# Redesigning a minibinder against the transcriptional regulator Cro

The target was Cro, a DNA-binding transcriptional regulator. Its binding site combined a helical patch of small, aliphatic and basic side chains with a largely hydrophobic stretch running toward the C-terminus of the chain shown. The starting binder was a helical protein of 85 residues.

Target sequence: MSQTSTFQSLVGYFGTQIKTAELLKVDQATVSGWVRGKHGMSPAVALRAQKLTGGAFTAAQLCPSVFTEPPLDEVASQ

Starting binder: SREYLRNIVRLWESPFRRVVRLALKAIKAGGDAKAADKQVTGPESKKIAAELNELLKDPNTVATLERHVAHLEKASKIARAKLAA

Computed backbone of the complex, before any changes:
């Protein structure tokens, strides 16, 4: 699933871009930027979204640049 | 690839992870995450510390970050060892 599809699903979970912005404490323009692929979500906002959705969206899904966890066997095999 | 290994080390040493480690250490010592704000310098790290102060009041968020930090510490040690070889 693409990053923009993930953000579209998150907006659908909260209902609207306006509600998403309010709940995540960001500007609506920021939410629009996620959905359009203009920018990524910050790690703090990703943690807030994980908390508010009860883990339905994880911080790793929302901010993989920060929360990706490389498998230890893959690291060892390099 | 060595670039893959370097990226793991870079991720472990990021400003975000540094502030998280300080905040978790303060919580384990019986304080709260606010103590991390006093141990960091620069506007980026202080912004991160302020954002984490609220989030780390949730025990599930603390648990998430503890597991994440422990995982990346292990990955970073492996990556550093391979880069030194």
């Amino acid at each position: 699933m693409s990053q923009t599809s993930t953000f579209q699903s998150l907006v659908g979970y909260f209902g609207t871009q306006i509600k998403t912005a309010e709940l995540l404490k960001v500007d609506q323009a920021t939410v629009s930027g996620w959905v359009r692929g203009k920018h990524g979500m910050s790690p703090a906002v990703a943690l807030r979204a994980q908390k508010l959705t009860g883990g339905a969206f994880t911080a790793a899904q929302l901010c993989p640049s920060v929360f990706t966890e490389p498998p230890l066997d893959e690291v060892a095999s390099q | 690839s060595r670039e893959y290994l370097r990226n793991i080390v870079r991720l472990w040493e990021s400003p975000f992870r540094r502030v998280v480690r300080l905040a978790l250490k303060a919580i384990k010592a019986g304080g709260d995450a606010k103590a991390a704000d006093k141990q960091v310098t620069g506007p980026e790290s202080k912004k991160i510390a302020a954002e984490l102060n609220e989030l780390l009041k949730d025990p599930n968020t603390v648990a998430t970050l503890e597991r994440h930090v422990a995982h990346l510490e292990k990955a970073s040690k492996i990556a550093r060892a391979k880069l030194a070889a």

Cro's helical patch, including Ala44, Leu47 and Arg48, faced binder helix 4, while its Pro43, Val66 and Phe67 met helix 2. Binder helices 1 and 5 lay along the target segment from Glu69 to Gln78.

All structures and statements about binding here come from computation, not from experiment. Each design was made from the best one so far, the incumbent, and compared with it.

## Design 1: L11N

L11N left predicted affinity essentially unchanged, and the starting binder remained the incumbent. In binder helix 1, Leu11 had only grazed the target's Ser65 and Val66, and the asparagine found no lasting contact. Little had been given up, and nothing took its place.

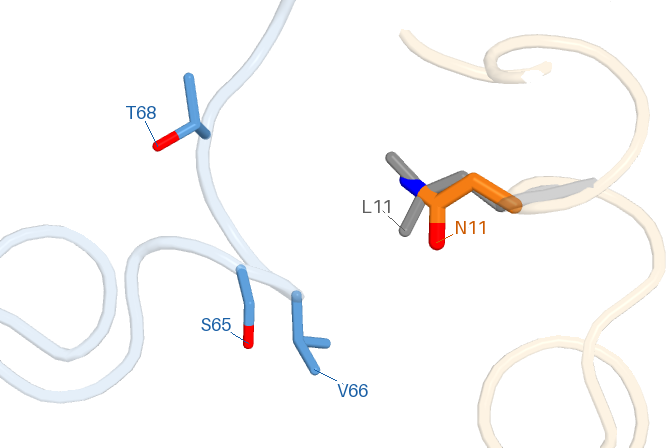
L11N beside target Ser65, Val66 and Thr68, with the old side chain in gray, the new one in orange and target residues in blue. Dashes in these pictures mark polar contacts in a single prediction; the text follows the consensus of the predictions, so the two can differ.

## Design 2: H68T

H68T was predicted to improve binding and was carried forward. His68, in binder helix 5, had rested against Cro's Phe67 and Glu69, hydrogen-bonding to the latter. Threonine kept only the Phe67 contact, but nearby binder residues Thr64 and Leu65 now reached that ring too, and Thr64 also met target Leu47.

The smaller side chain may have let the helix settle against this hydrophobic surface. That apparently outweighed the losses: binder Ile8 and Leu72 left target Pro70, and binder Arg17 gave up its hydrogen bond to the backbone of Cro's Val66.

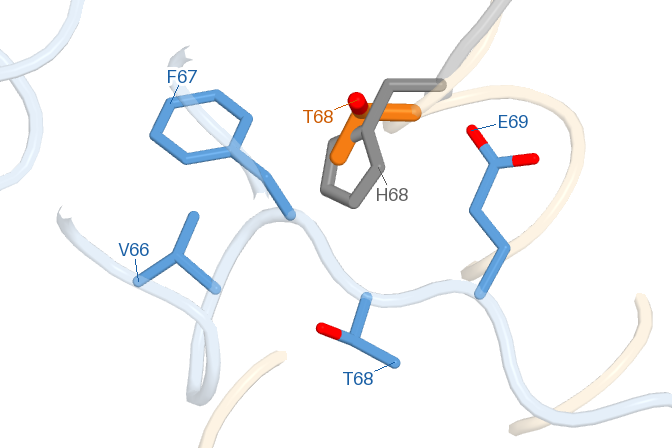
Binder mutation H68T with target Val66, Phe67, Thr68 and Glu69.

## Design 3: L11N

Repeated on the new incumbent, L11N gave a predicted loss and was set aside. Binder Leu11 now lay against target Val66. Asparagine preserved that contact and added hydrogen bonds to the backbone of Cro's Ser65 and Val66.

Elsewhere, however, the interface largely reverted. Binder residues 8, 17 and 68 recovered earlier contacts, while Thr64 and Leu65 lost their recently acquired packing. The added hydrogen bonds may not have repaid that loss.

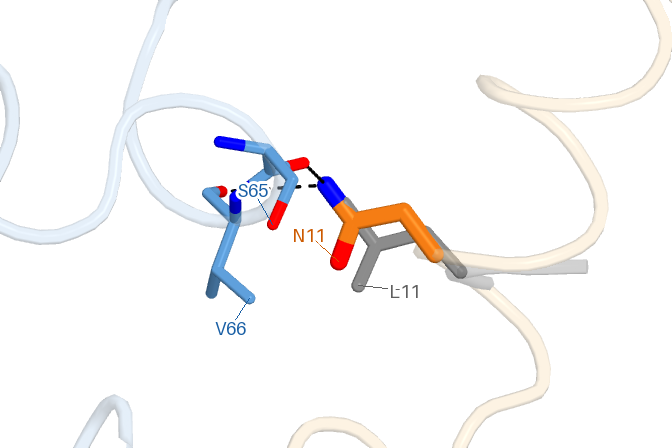
L11N next to Cro's Ser65 and Val66.

## Design 4: R17F

With R17F, predicted affinity rose, and this design became the incumbent. Arg17, in binder helix 2, had been left without a stable partner, whereas phenylalanine lay against target Val66. Binder Ile8 also regained target Pro70, although binder Thr64 and Leu65 lost the packing gained in design 2.

An aromatic ring can cover a valine without the cost of stripping water from a charge, which plausibly explains the gain.

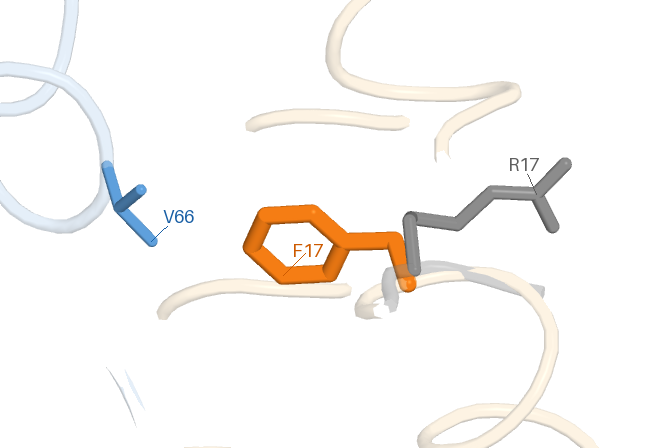
R17F and target Val66.

## Design 5: E54Y/H71V

The pair E54Y/H71V made no appreciable difference to predicted binding and was not kept. In binder helix 4, Glu54 had formed salt bridges with Cro's Lys25 and Arg48; tyrosine instead lay along Cro's Arg48 and Lys51 and hydrogen-bonded to Lys51. In helix 5, His71 had touched target Glu69, Pro70 and Leu72 and bonded to the Pro70 backbone, while valine reached only Glu69.

Among other shifts, binder Glu51 took up a salt bridge to target Arg48, and binder Phe16 exchanged target Val66 and Phe67 for Ala44. Gains and losses may have cancelled, or both mutations may have mattered little.

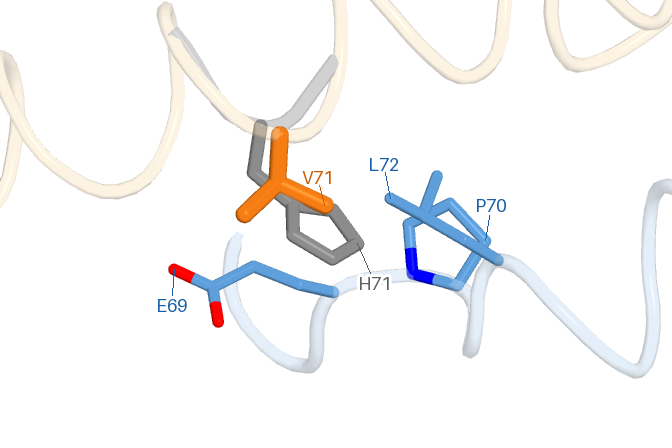
H71V with target Glu69, Pro70 and Leu72.

## Design 6: L55Q

L55Q was predicted to destabilize the complex, so the incumbent stood. Leu55, in binder helix 4, had nestled among Cro's Ala44, Leu47 and Arg48. Glutamine still touched the last two and hydrogen-bonded to the backbone of Ala44 and Arg48. Burying an amide costs it favorable interactions with water, and the new bonds probably failed to compensate in a spot suited to hydrocarbon.

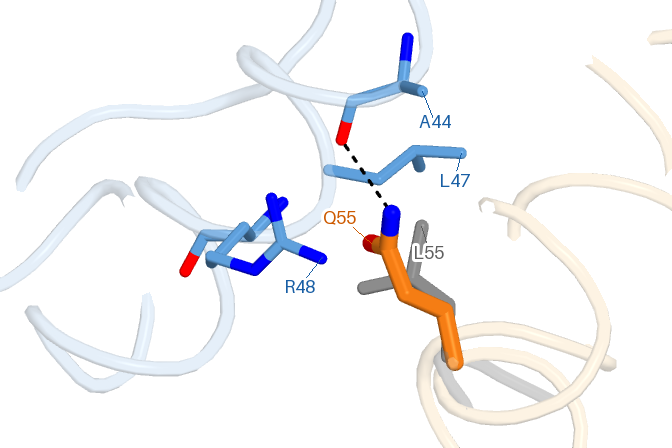
L55Q among target Ala44, Leu47 and Arg48.

## Design 7: L11Q/H71R

The L11Q/H71R design was predicted to bind more weakly and was discarded. Binder Gln11 traded leucine's contact with target Val66 for a hydrogen bond to the backbone of Ser65. Binder Arg71 still reached Cro's Glu69 and Leu72 but lost histidine's packing and hydrogen bond at Pro70.

Binder Phe16 also left target Phe67, although Thr64 and Leu65 of the binder returned to it. Either mutation could have caused the decline.

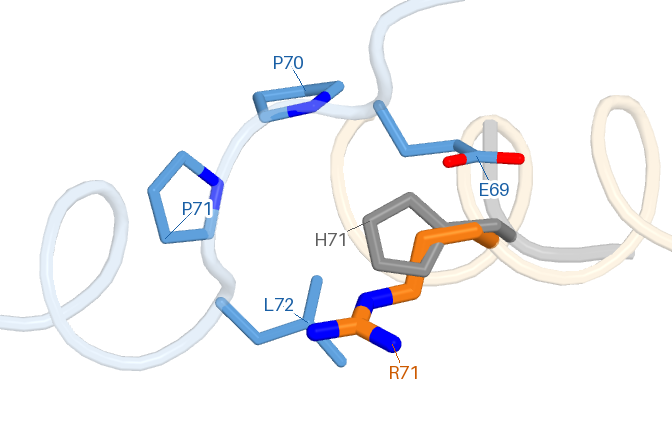
H71R alongside Cro's Glu69, Pro70, Pro71 and Leu72.

## Design 8: I78M

I78M was neutral in the prediction, and isoleucine stayed. At this position late in binder helix 5, both side chains contacted target Leu72, Val75 and Ala76. The surface there seemed to accept a branched or a flexible hydrophobic residue equally well.

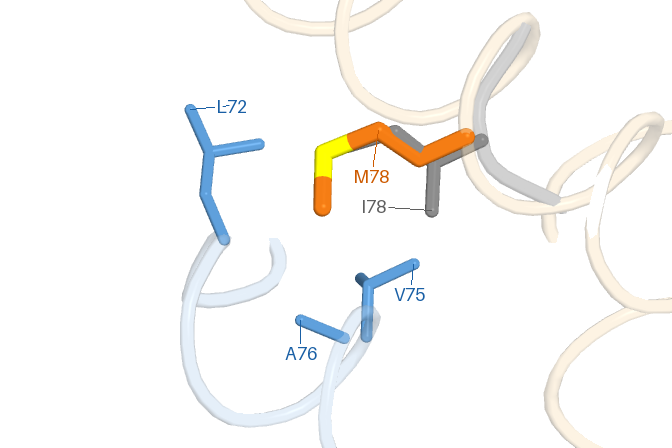
I78M with target Leu72, Val75 and Ala76.

## Design 9: L11N/T68V

Together, L11N/T68V produced a predicted gain, and both mutations entered the incumbent. Binder Asn11 retained leucine's contact with target Val66 and added a hydrogen bond to its backbone. Binder Thr68 had by now been only skimming Cro's Val66 and Phe67, whereas valine sat against the Phe67 ring.

Valine resembles threonine with a methyl in place of the hydroxyl, a reasonable match for an aromatic neighbor. Still, neither mutation was tested alone on this incumbent, so the credit cannot be divided. L11N had been neutral once and unfavorable once, yet here it belonged to a favorable pair: a mutation has to be judged in its context.

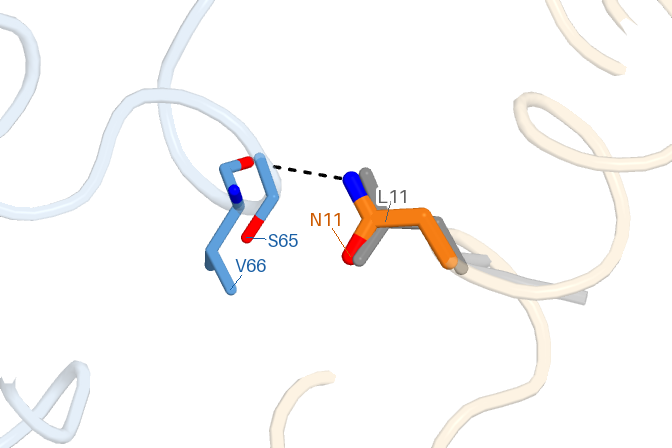
L11N near target Ser65 and Val66.

## Design 10: Y4T

Predicted affinity held steady with Y4T, which was not adopted. Tyr4, in binder helix 1, had spanned target Glu74, Val75 and Gln78, and threonine reached only Gln78. The ring's additional contacts near the end of the target chain apparently contributed little.

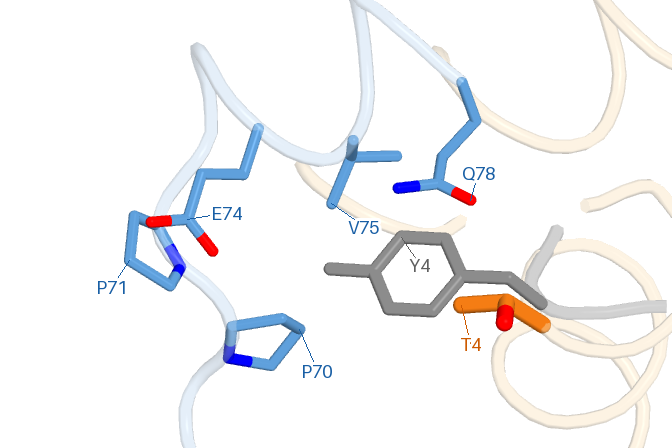
Y4T with target Pro70, Pro71, Glu74, Val75 and Gln78.

## Design 11: L55F

L55F caused a large predicted loss and was rejected. Binder Phe55 touched the same target residues as leucine had, Ala44, Leu47 and Arg48, while binder Val68 shifted from Cro's Phe67 to Glu69. These contacts alone hardly explain so large an effect. One possibility is that the bulky, rigid ring fitted poorly and disturbed the seating of the neighboring helix.

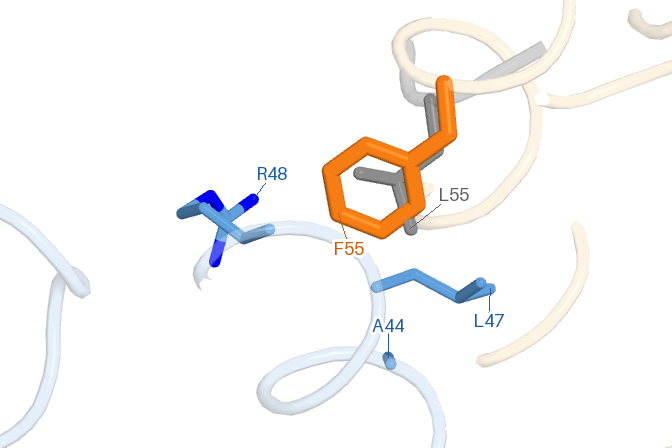
L55F beside Cro's Ala44, Leu47 and Arg48.

## Design 12: N11M

N11M was predicted to impair binding, and asparagine was retained. Methionine maintained contact with target Val66 but could not reproduce the hydrogen bond to its backbone. Binder Val68 also parted from target Phe67. On this incumbent, hydrophobic contact at binder position 11 seemed insufficient by itself.

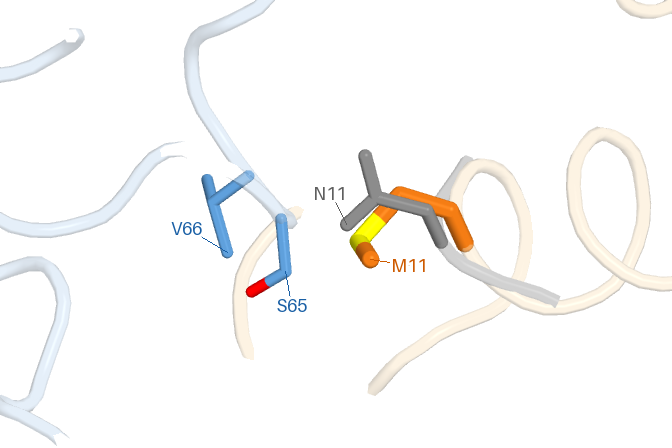
N11M with target Ser65 and Val66.

## Design 13: N11Q

Predicted affinity fell with N11Q, leaving the incumbent in place. Glutamine still touched Cro's Val66, but its hydrogen bond went to the backbone of Ser65 instead, and binder Val68 again lost target Phe67. Because glutamine carries the same amide one methylene farther out, the result suggests that reach mattered as well as polarity.

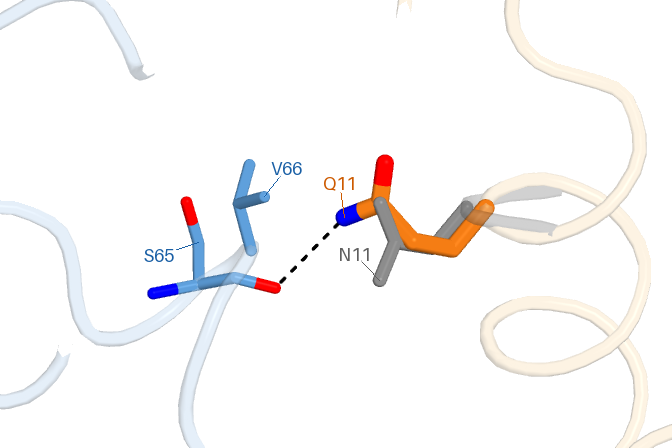
N11Q beside target Ser65 and Val66.

## Design 14: E54S

E54S brought neither a predicted gain nor a loss, and glutamate stayed. Binder Glu54 had formed a salt bridge with target Arg48, which the short serine scarcely reached. Salt bridges exposed to water often contribute little net stability, and this may have been such a case.

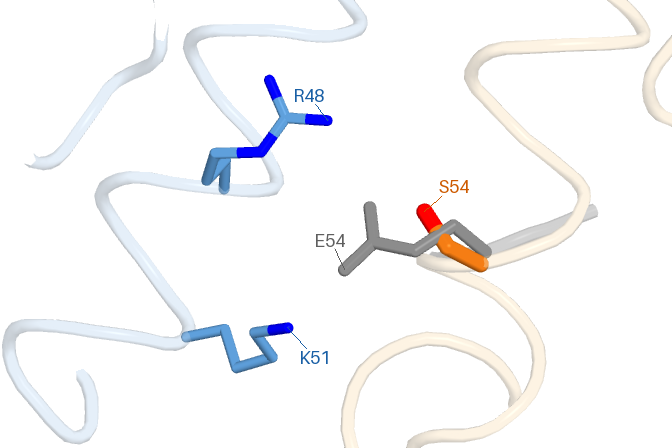
E54S with Cro's Arg48 and Lys51.

## Design 15: F17N/L55M

The F17N/L55M design was predicted to bind far more weakly and was dropped. Binder Asn17 made only glancing contact with target Val66, which phenylalanine had covered. Binder Met55 kept leucine's partners on Cro, Ala44, Leu47 and Arg48, and binder Asn11 gained a hydrogen bond to the backbone of target Ser65.

Removing the ring was the more visible change. Position 55 had already proved sensitive even when its partners were preserved, however, so methionine may have shared the blame.

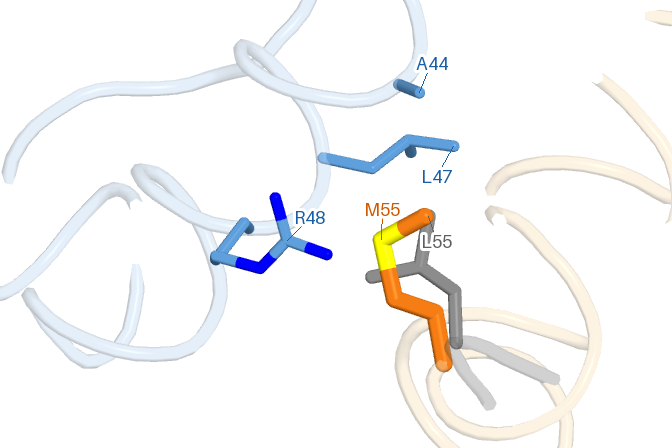
L55M with target Ala44, Leu47 and Arg48.

## Design 16: F16M/R67I

F16M/R67I was predicted to destabilize the complex severely, and the incumbent was kept. Phe16, in binder helix 2, had bridged target Pro43, Val66 and Phe67, whereas methionine held only Pro43. In binder helix 5, replacing Arg67 with isoleucine removed a salt bridge to target Glu69.

A regained contact between binder Leu72 and target Pro70 evidently did not compensate. The costs of the lost aromatic packing and the lost charge pair could not be separated.

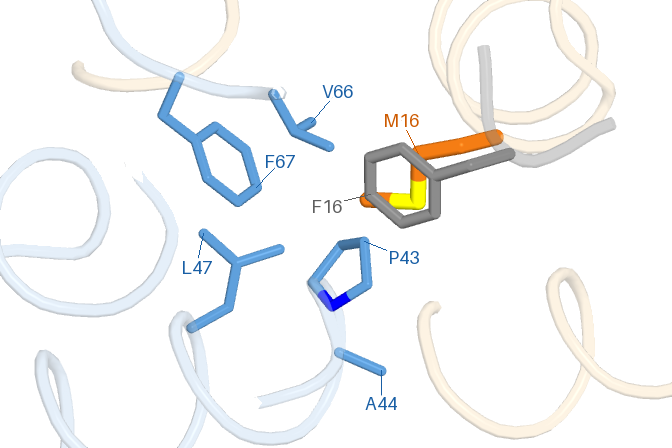
F16M among target Pro43, Ala44, Leu47, Val66 and Phe67.

## The resulting binder: L11N/R17F/H68V

Design 9 was the best overall and was predicted to bind far more tightly than the starting binder. It carried L11N/R17F/H68V, with position 68 having passed through threonine.

Final binder: SREYLRNIVRNWESPFFRVVRLALKAIKAGGDAKAADKQVTGPESKKIAAELNELLKDPNTVATLERVVAHLEKASKIARAKLAA

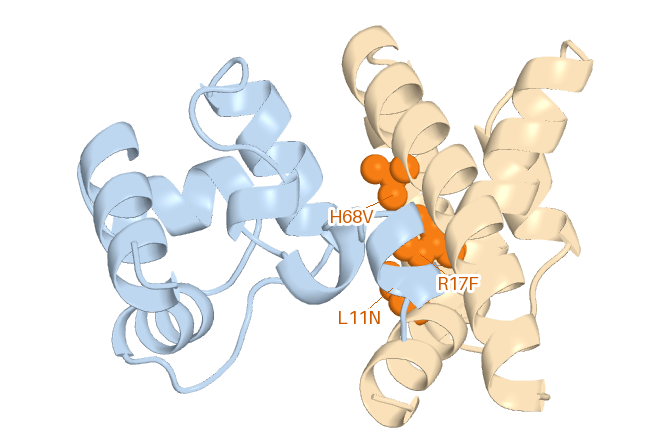
The whole final complex, with Cro in pale blue, the binder in pale orange and the side chains changed by L11N/R17F/H68V as orange spheres.

## What Cro wants from a binder

The predictions favored hydrophobic coverage of Cro's Val66 and Phe67, supplied by phenylalanines at binder positions 16 and 17 and a compact valine at 68. In that setting, binder position 11 did best with asparagine, whose short amide reached the backbone of target Val66; the longer glutamine and methionine were disfavored. Against Cro's Ala44, Leu47 and Arg48, the predictions favored leucine at binder position 55 and argued against a polar amide or, especially, an aromatic ring.

Binder Arg67 and His71 offered a charge partner for target Glu69 and a hydrogen bond to target Pro70. Like Phe16, they were changed only in pairs, so their individual worth remained uncertain. Binder positions 4, 54 and 78 tolerated the substitutions tried. Overall, the predictions favored side chains whose size and chemistry matched Cro's two hydrophobic patches, and extra hydrogen bonds were no reliable substitute for that fit.